The binder covered a surface of β-strands and adjoining loops on a BIG2 domain-containing protein from Prevotella.

Target sequence: MVGKSERVSIQSGRFPYKAEVVDKNVVEMSVKDATITIKVLKEGRTDVNVTDKVGAKGYIAVMVSK

Starting antibody Fv: VH: QVQLVQSGAEVKKPGASVKVSCKASGYNLKKAISHWVRQAPGQGLEWMGRIKFKSGDTKYAPRLQDRVTMTRDTSTSTVYMELSSLRSEDTAVYYCARTYILSPHLWILNMYWGQGTTVTVSS VL: DVVMTQSPLSLPVTLGQPASISCKSSQSLVDSDGDTFLNWFQQRPGQSPRRLIYKTSLRFSGVPDRFSGSGSGTDFTLKISRVEAEDVGVYYCMQETHLPHTFGQGTRLEIK

Structure prediction before any mutation:
Amino acid sequence: MVGKSERVSIQSGRFPYKAEVVDKNVVEMSVKDATITIKVLKEGRTDVNVTDKVGAKGYIAVMVSK
Amino acid sequence: QVQLVQSGAEVKKPGASVKVSCKASGYNLKKAISHWVRQAPGQGLEWMGRIKFKSGDTKYAPRLQDRVTMTRDTSTSTVYMELSSLRSEDTAVYYCARTYILSPHLWILNMYWGQGTTVTVSS
Amino acid sequence: DVVMTQSPLSLPVTLGQPASISCKSSQSLVDSDGDTFLNWFQQRPGQSPRRLIYKTSLRFSGVPDRFSGSGSGTDFTLKISRVEAEDVGVYYCMQETHLPHTFGQGTRLEIK
């Protein structure tokens, strides 16, 4: 549902320090207290590039469906 | 970031059962979906089924539904696959793989695989 | 069950040359929302599979751009523009539109 947010908890002891949404029209994303919050904006797909405190890089592939 | 660690190799006789565990480390999301896929020696991949971690809801491949049971332990972030009435053709490497659904409309498409568990069925 | 048929099943390729793998499904993989959930996996010798392509043509991060996927409906293709030694392994198409999810038989890519 557009406007709903979901939380993703991180258990590794290193949580994402930065998250950059590739297609900002699909989701908004914020990082707080070892938790990533994803707000749904529009159906579609986007990658979210993530970097932890030591500079390790990864990504999350996100899909929003009707 | 997410590591899936499976239980060790098993040797079984025909007619026995095997129960393979798969424990997640790293992201421990209650929105996870765990899949089980096996690969017989020299053969391709076969999807066996999946279990939704939070609800315990399962869906099995029809060929296996009479013999496979998938369960989970939410307190240890572990899923289990049990295959009964083992036959020699069940000799395979068994993989768990994990995807995530945050809501019906918001999915994480990354797939994380365990290291595989070899199950050998021989007389 | 949806049957996924790959061709060829064995694909010897000279280093640096292109490779192409076909995957055909017994049913359309387009869902009610118009999405096509056709995946490509690579399994290197002795390793767990990894996803290369999702939703027909979308490359996962970290997958070299020499890999590309295409197709629609029931006919799909994975291409490698220039094969490298690290590309040796078995490639599977896999559909997630219908339950149960099903894999193709696999295509073994070898350097000749």

All structures and binding effects here were computed and would need experimental confirmation. Numbering is sequential along each chain; H: and L: mark the binder's heavy and light chains, and target residues have no prefix. Each round began from the best design so far, the parent sequence.

Introduced together in round one, H:W107V and H:N110L were a large setback for predicted binding. In CDR-H3, H:Trp107 had lain against Met63, while H:Asn110 hydrogen-bonded to the backbone of Tyr59 and Ala61. Leucine's side chain cannot make those bonds, but the variant could not be placed reliably, leaving the cause uncertain.

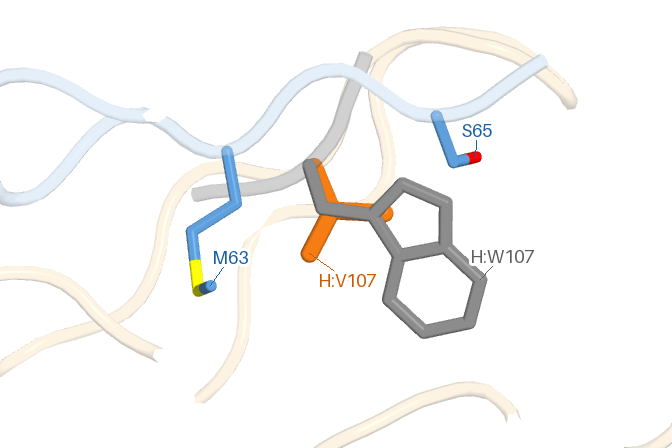
H:W107V near Met63 and Ser65, with the old side chain gray, the new one orange and target residues blue. The close-ups each come from a single predicted structure, whose polar contacts are dashed; some don't hold up in repeat predictions, and the text doesn't count them.

By the model's reckoning, the H:S103N, H:N110V and L:K55E variant was a far weaker binder than the parent sequence. H:Ser103 had touched Glu6, and L:Lys55 sat near the like-charged Arg45. Reversing that charge looked reasonable, but H:110 again lost its amide, and no convincing complex emerged.

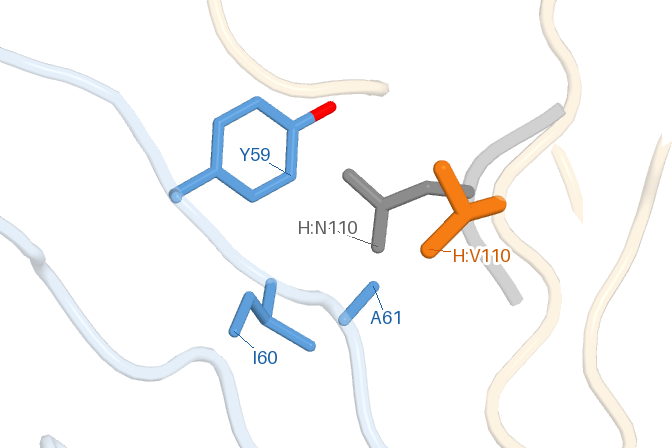
H:N110V overlaid on the earlier pose, beside Tyr59, Ile60 and Ala61.

The combination of H:L29I, H:N110Y and L:D33E was worth a look, because it severely impaired predicted binding. H:Leu29 had rested on Val8, and L:Asp33 only grazed Lys66. Those two replacements were conservative, so suspicion fell on losing H:Asn110, though no dependable pose confirmed it.

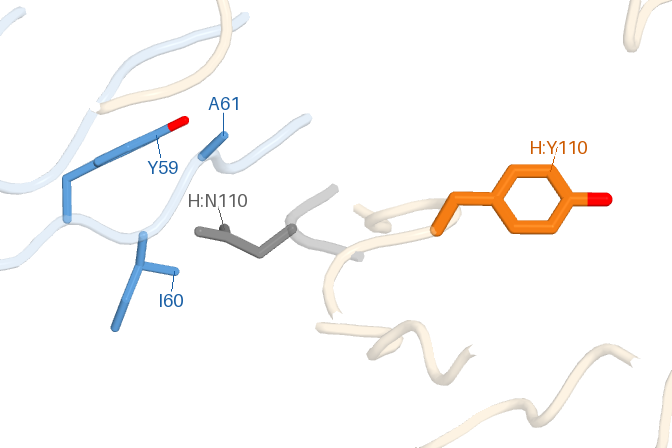
H:N110Y overlaid on the earlier pose, beside Tyr59, Ile60 and Ala61.

The binder with H:N28G, H:L106W and L:Y54F was expected to bind far less avidly than the parent sequence. H:Asn28 had hydrogen-bonded to Gln11, L:Tyr54 had touched Arg45, and H:Leu106 had nestled among Glu6, Ile38 and Val40. Tryptophan may have been too large there, but the new geometry was unresolved.

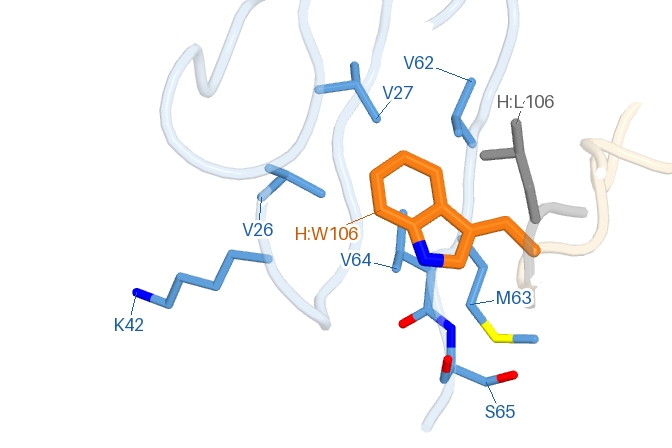
H:L106W overlaid on the earlier pose, near Val27, Val62 and Val64.

In round five, H:L109P with L:F60L was a setback for predicted binding. H:Leu109 had contacted Arg45 and Met63 and paired backbones with Ala61, while L:Phe60 lay against Tyr59. Proline lacks the backbone NH used in strand pairing, a plausible cause, although the variant's placement was uncertain.

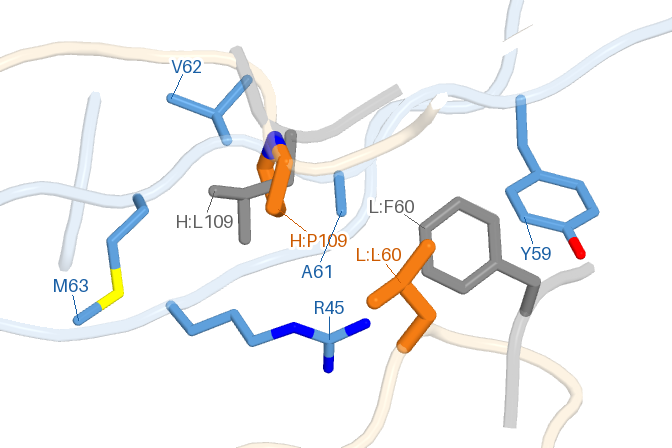
H:L109P and L:F60L with Arg45, Tyr59, Ala61 and Met63.

The model rated the H:Y27L variant a stronger binder, and it became the parent sequence. In CDR-H1, the tyrosine had touched Ile10; leucine reached both Ile10 and Tyr17. It probably fitted this hydrophobic patch better, outweighing the loss of L:Tyr54's contact with Arg45.

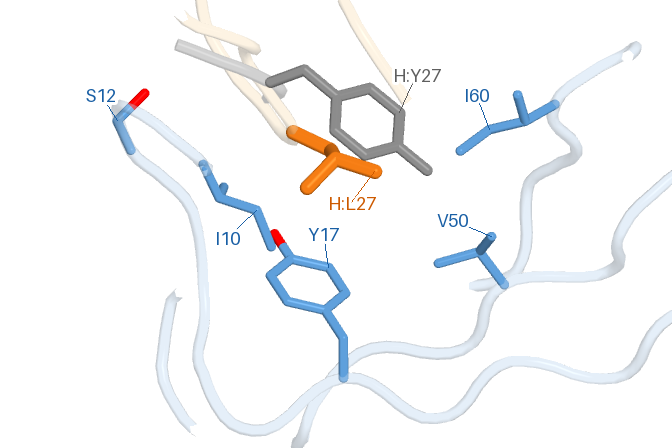
H:Y27L near Ile10 and Tyr17, with the old binder overlaid on the new pose.

H:K30S, H:W107H and L:F60L together deserved attention, because they improved predicted binding, and all were carried forward. H:Ser30 kept lysine's backbone pairing with Ser9 and added a hydrogen bond to that residue's backbone, as a short hydroxyl side chain readily can. H:His107 preserved the pairing with Met63, L:Leu60 remained peripheral, and H:Leu27 gained Val50. The added bond may have helped, but no replacement was tested alone.

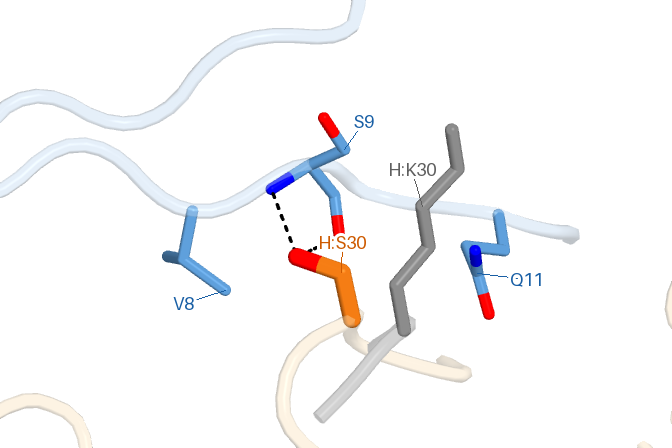
H:K30S beside Val8, Ser9 and Gln11.

With H:S30L, H:L106W and L:S61Y, the binder was expected to hold the target far less avidly. These replacements removed the serine hydroxyls that had bonded to Ser9 (from H:30) and to Arg45 and Asp47 (from L:61). Tryptophan may also have crowded the H:106 site again, though there was no trustworthy pose to inspect.

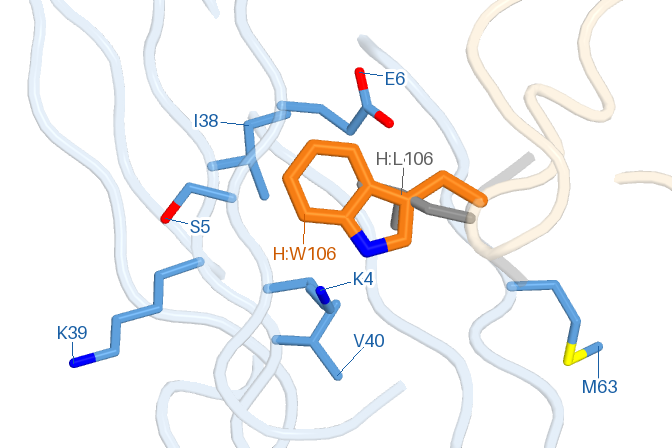
H:L106W among Glu6, Ile38 and Val40.

Introduced in round nine, H:L27N and H:L109I were a large setback for modelled binding. H:Leu27 had lain among Ile10, Tyr17, Val50 and Ile60, whereas the polar asparagine only skimmed the surface, and H:Ser30 lost its pairing with Ser9. H:Ile109 still paired with Ala61 but gave up Arg45 and Met63. Poorer packing in either loop could have been responsible.

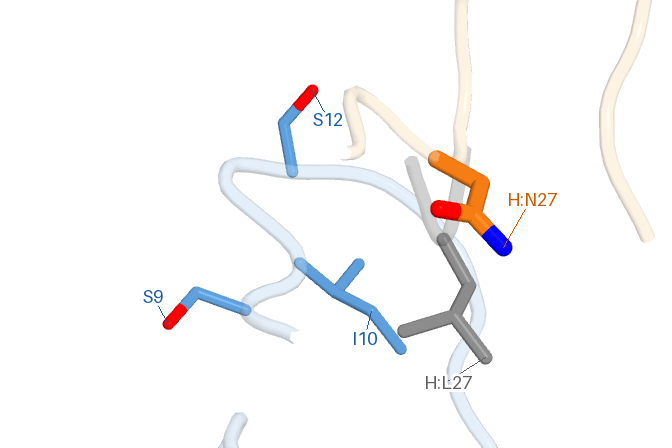
H:L27N near Ser9, Ile10 and Ser12, with the old binder overlaid on the new pose.

By the model's reckoning, the H:L27Y and H:K31N variant bound more strongly, and it became the parent sequence. The returning tyrosine now met Tyr17 and hydrogen-bonded to the Tyr59 backbone. H:Asn31 settled against Val8, whereas lysine had merely brushed Glu6 and Arg7. Elsewhere, H:Ser77 and H:His107 gained bonds to Ser12 and Ser65, respectively, as some other contacts lapsed. Since leucine had earlier beaten tyrosine, either H:K31N supplied the gain or the preference at H:27 depended on its surroundings.

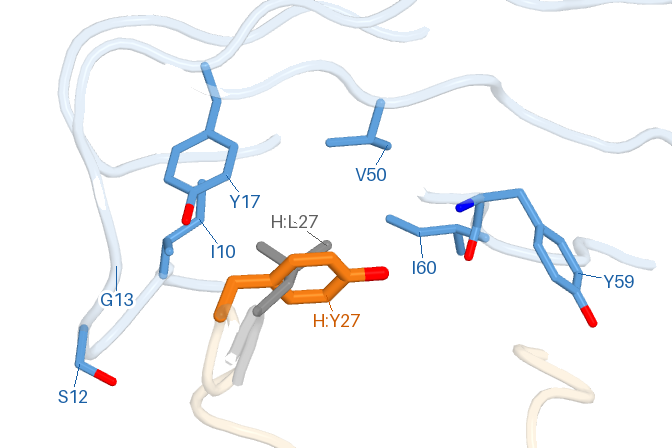
H:L27Y among Ile10, Tyr17, Val50 and Tyr59.

The set of H:N28T, H:N31V and L:L60Q was worth a look, because it improved computed binding, and it was kept. H:Thr28 retained backbone pairing with Gln11 and Ser12 and added a hydrogen bond to Ser12. H:Val31 stayed on Val8, now joined by H:Leu29 and H:Leu102. L:Gln60 hardly reached Arg45, and L:Ser61 lost its bond to Asp47. Both new heavy-chain residues were β-branched, which may have steadied an extended CDR-H1.

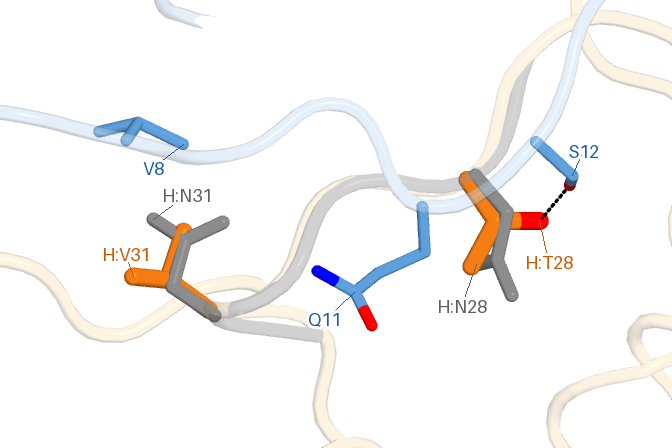
H:N28T and H:N31V beside Val8, Gln11 and Ser12.

The binder with H:S103A and L:R59Y was expected to bind about as avidly as the parent sequence, which was retained. Alanine still touched Glu6, and L:59 bonded to Arg45 through its own backbone, so neither original side chain seemed essential. H:Pro104 and H:His105 lost hydrogen bonds to Ser65 without evident net cost.

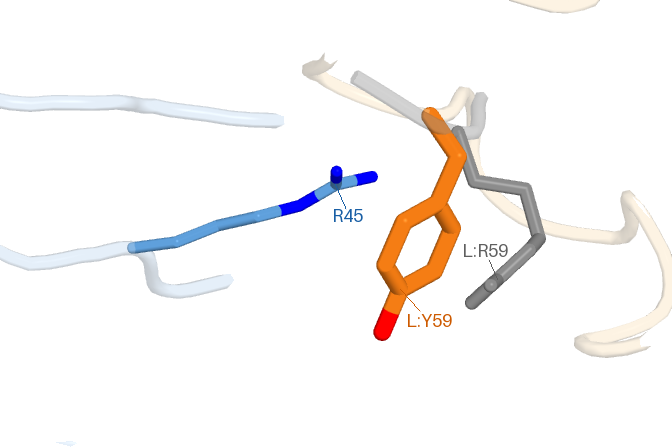
L:R59Y beside Arg45.

In round thirteen, H:L29H, H:L106R and H:H107Y were a major setback for predicted binding. H:Leu29 had covered Val8 and Ile10, H:Leu106 had covered Ile38 and Val40, and H:His107 had bonded to Ser65. Polar or charged groups probably suited the leucine sites poorly, although no reliable complex was obtained.

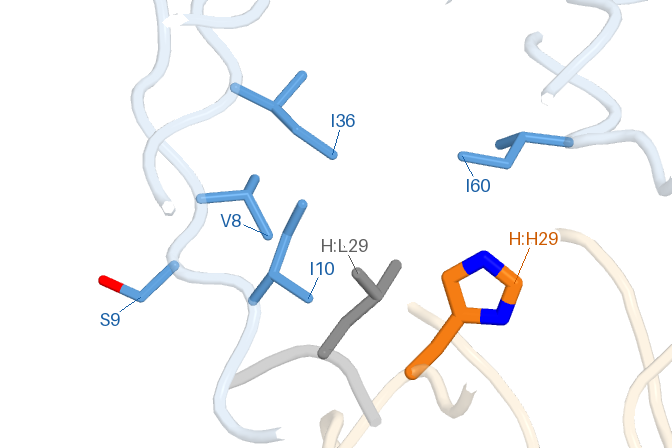
H:L29H overlaid on the earlier pose, near Val8, Ile10 and Ile36.

The model judged the H:Y27R, H:S30G and H:F53Y variant a far weaker binder. H:Arg27 kept the Tyr17 contact and formed a salt bridge with Asp52, and H:Tyr53 stayed against Gln11. H:Gly30 retained backbone pairing but lost serine's extra bond and its packing with Ser9 and Gln11. Those losses, greater flexibility or the cost of desolvating arginine may have outweighed the salt bridge.

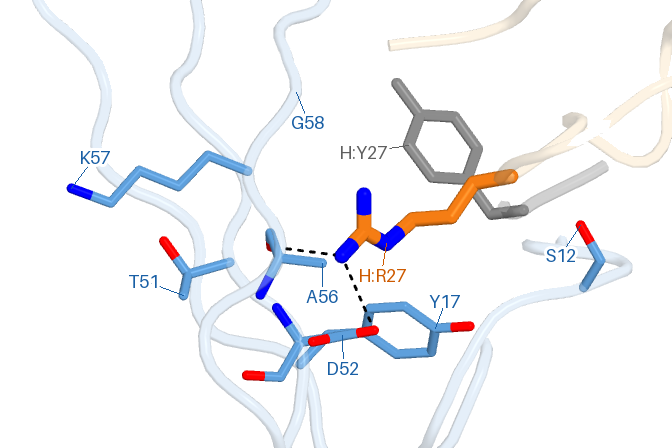
H:Y27R near Tyr17, Asp52 and Ala56.

H:V31N, H:M111N and L:L58T together merited attention, because they greatly impaired predicted binding. H:31 still met Val8 and L:58 still met Met63, but H:Thr28 lost its pairing with Ser12, H:Leu29 left Val8, and H:Leu102 left Glu6. Neither residue at H:111 contacted the target steadily, so the contacts did not fully explain so large a drop.

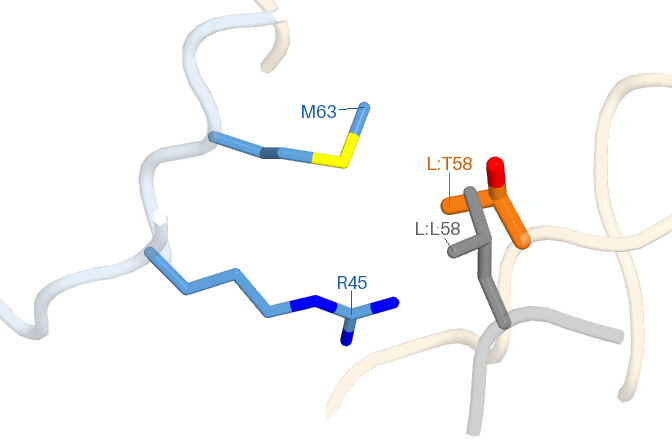
L:L58T beside Arg45 and Met63.

With H:Y27D, H:V31F and H:Y112F, the binder was expected to bind far less avidly than the parent sequence. H:Asp27 abandoned Tyr17 for Ser12 and Arg14, H:Phe31 stayed on Val8, and H:112 lost a marginal contact with Tyr59. H:Thr28 and H:Ser30 both lost hydrogen bonds, suggesting that charge or bulk had disturbed CDR-H1.

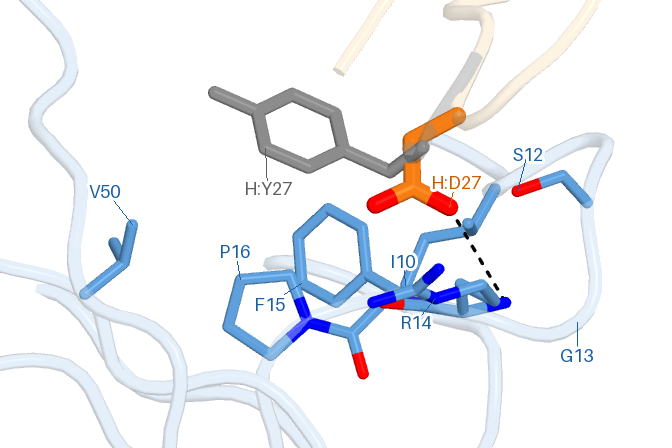
H:Y27D near Ile10, Ser12 and Arg14.

The best design came from round eleven, with a confidently modelled interface and far better predicted binding than the start. It differed by H:N28T, H:K30S, H:K31V, H:W107H and L:F60Q.

Final sequence: VH: QVQLVQSGAEVKKPGASVKVSCKASGYTLSVAISHWVRQAPGQGLEWMGRIKFKSGDTKYAPRLQDRVTMTRDTSTSTVYMELSSLRSEDTAVYYCARTYILSPHLHILNMYWGQGTTVTVSS VL: DVVMTQSPLSLPVTLGQPASISCKSSQSLVDSDGDTFLNWFQQRPGQSPRRLIYKTSLRQSGVPDRFSGSGSGTDFTLKISRVEAEDVGVYYCMQETHLPHTFGQGTRLEIK

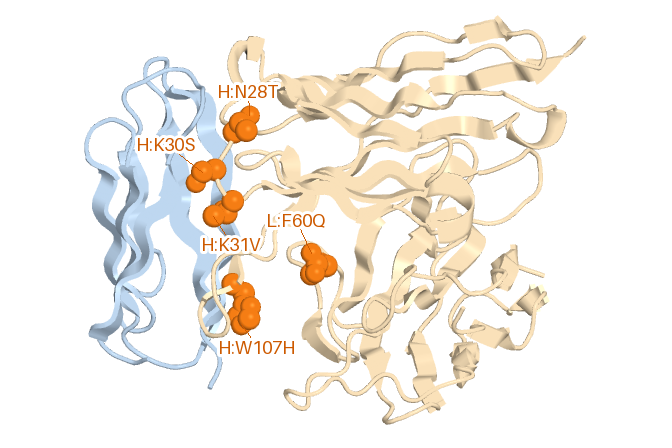
The final complex, with the target pale blue, the binder pale orange and side chains that differ from the start as orange spheres.

The predictions favored a binder that paired backbones with two stretches of the target: CDR-H1 along Ser9 to Ser12, and CDR-H3 along Ala61 to Ser65. In CDR-H1, they favored leucine or tyrosine at H:27, small hydroxyl residues at H:28 and H:30, and aliphatic residues at H:29 and H:31 over Val8. In CDR-H3, they favored leucine at H:106 and H:109 and asparagine at H:110, with histidine accommodated at H:107. Most of these preferences rested on combined replacements, as did the apparent tolerance at H:103, L:59 and L:60. The changes to avoid were charged or small polar residues at H:27, bulk or charge at H:106, proline at H:109, and loss of the side chains at H:30 and H:110 that hydrogen-bonded to the target's backbone.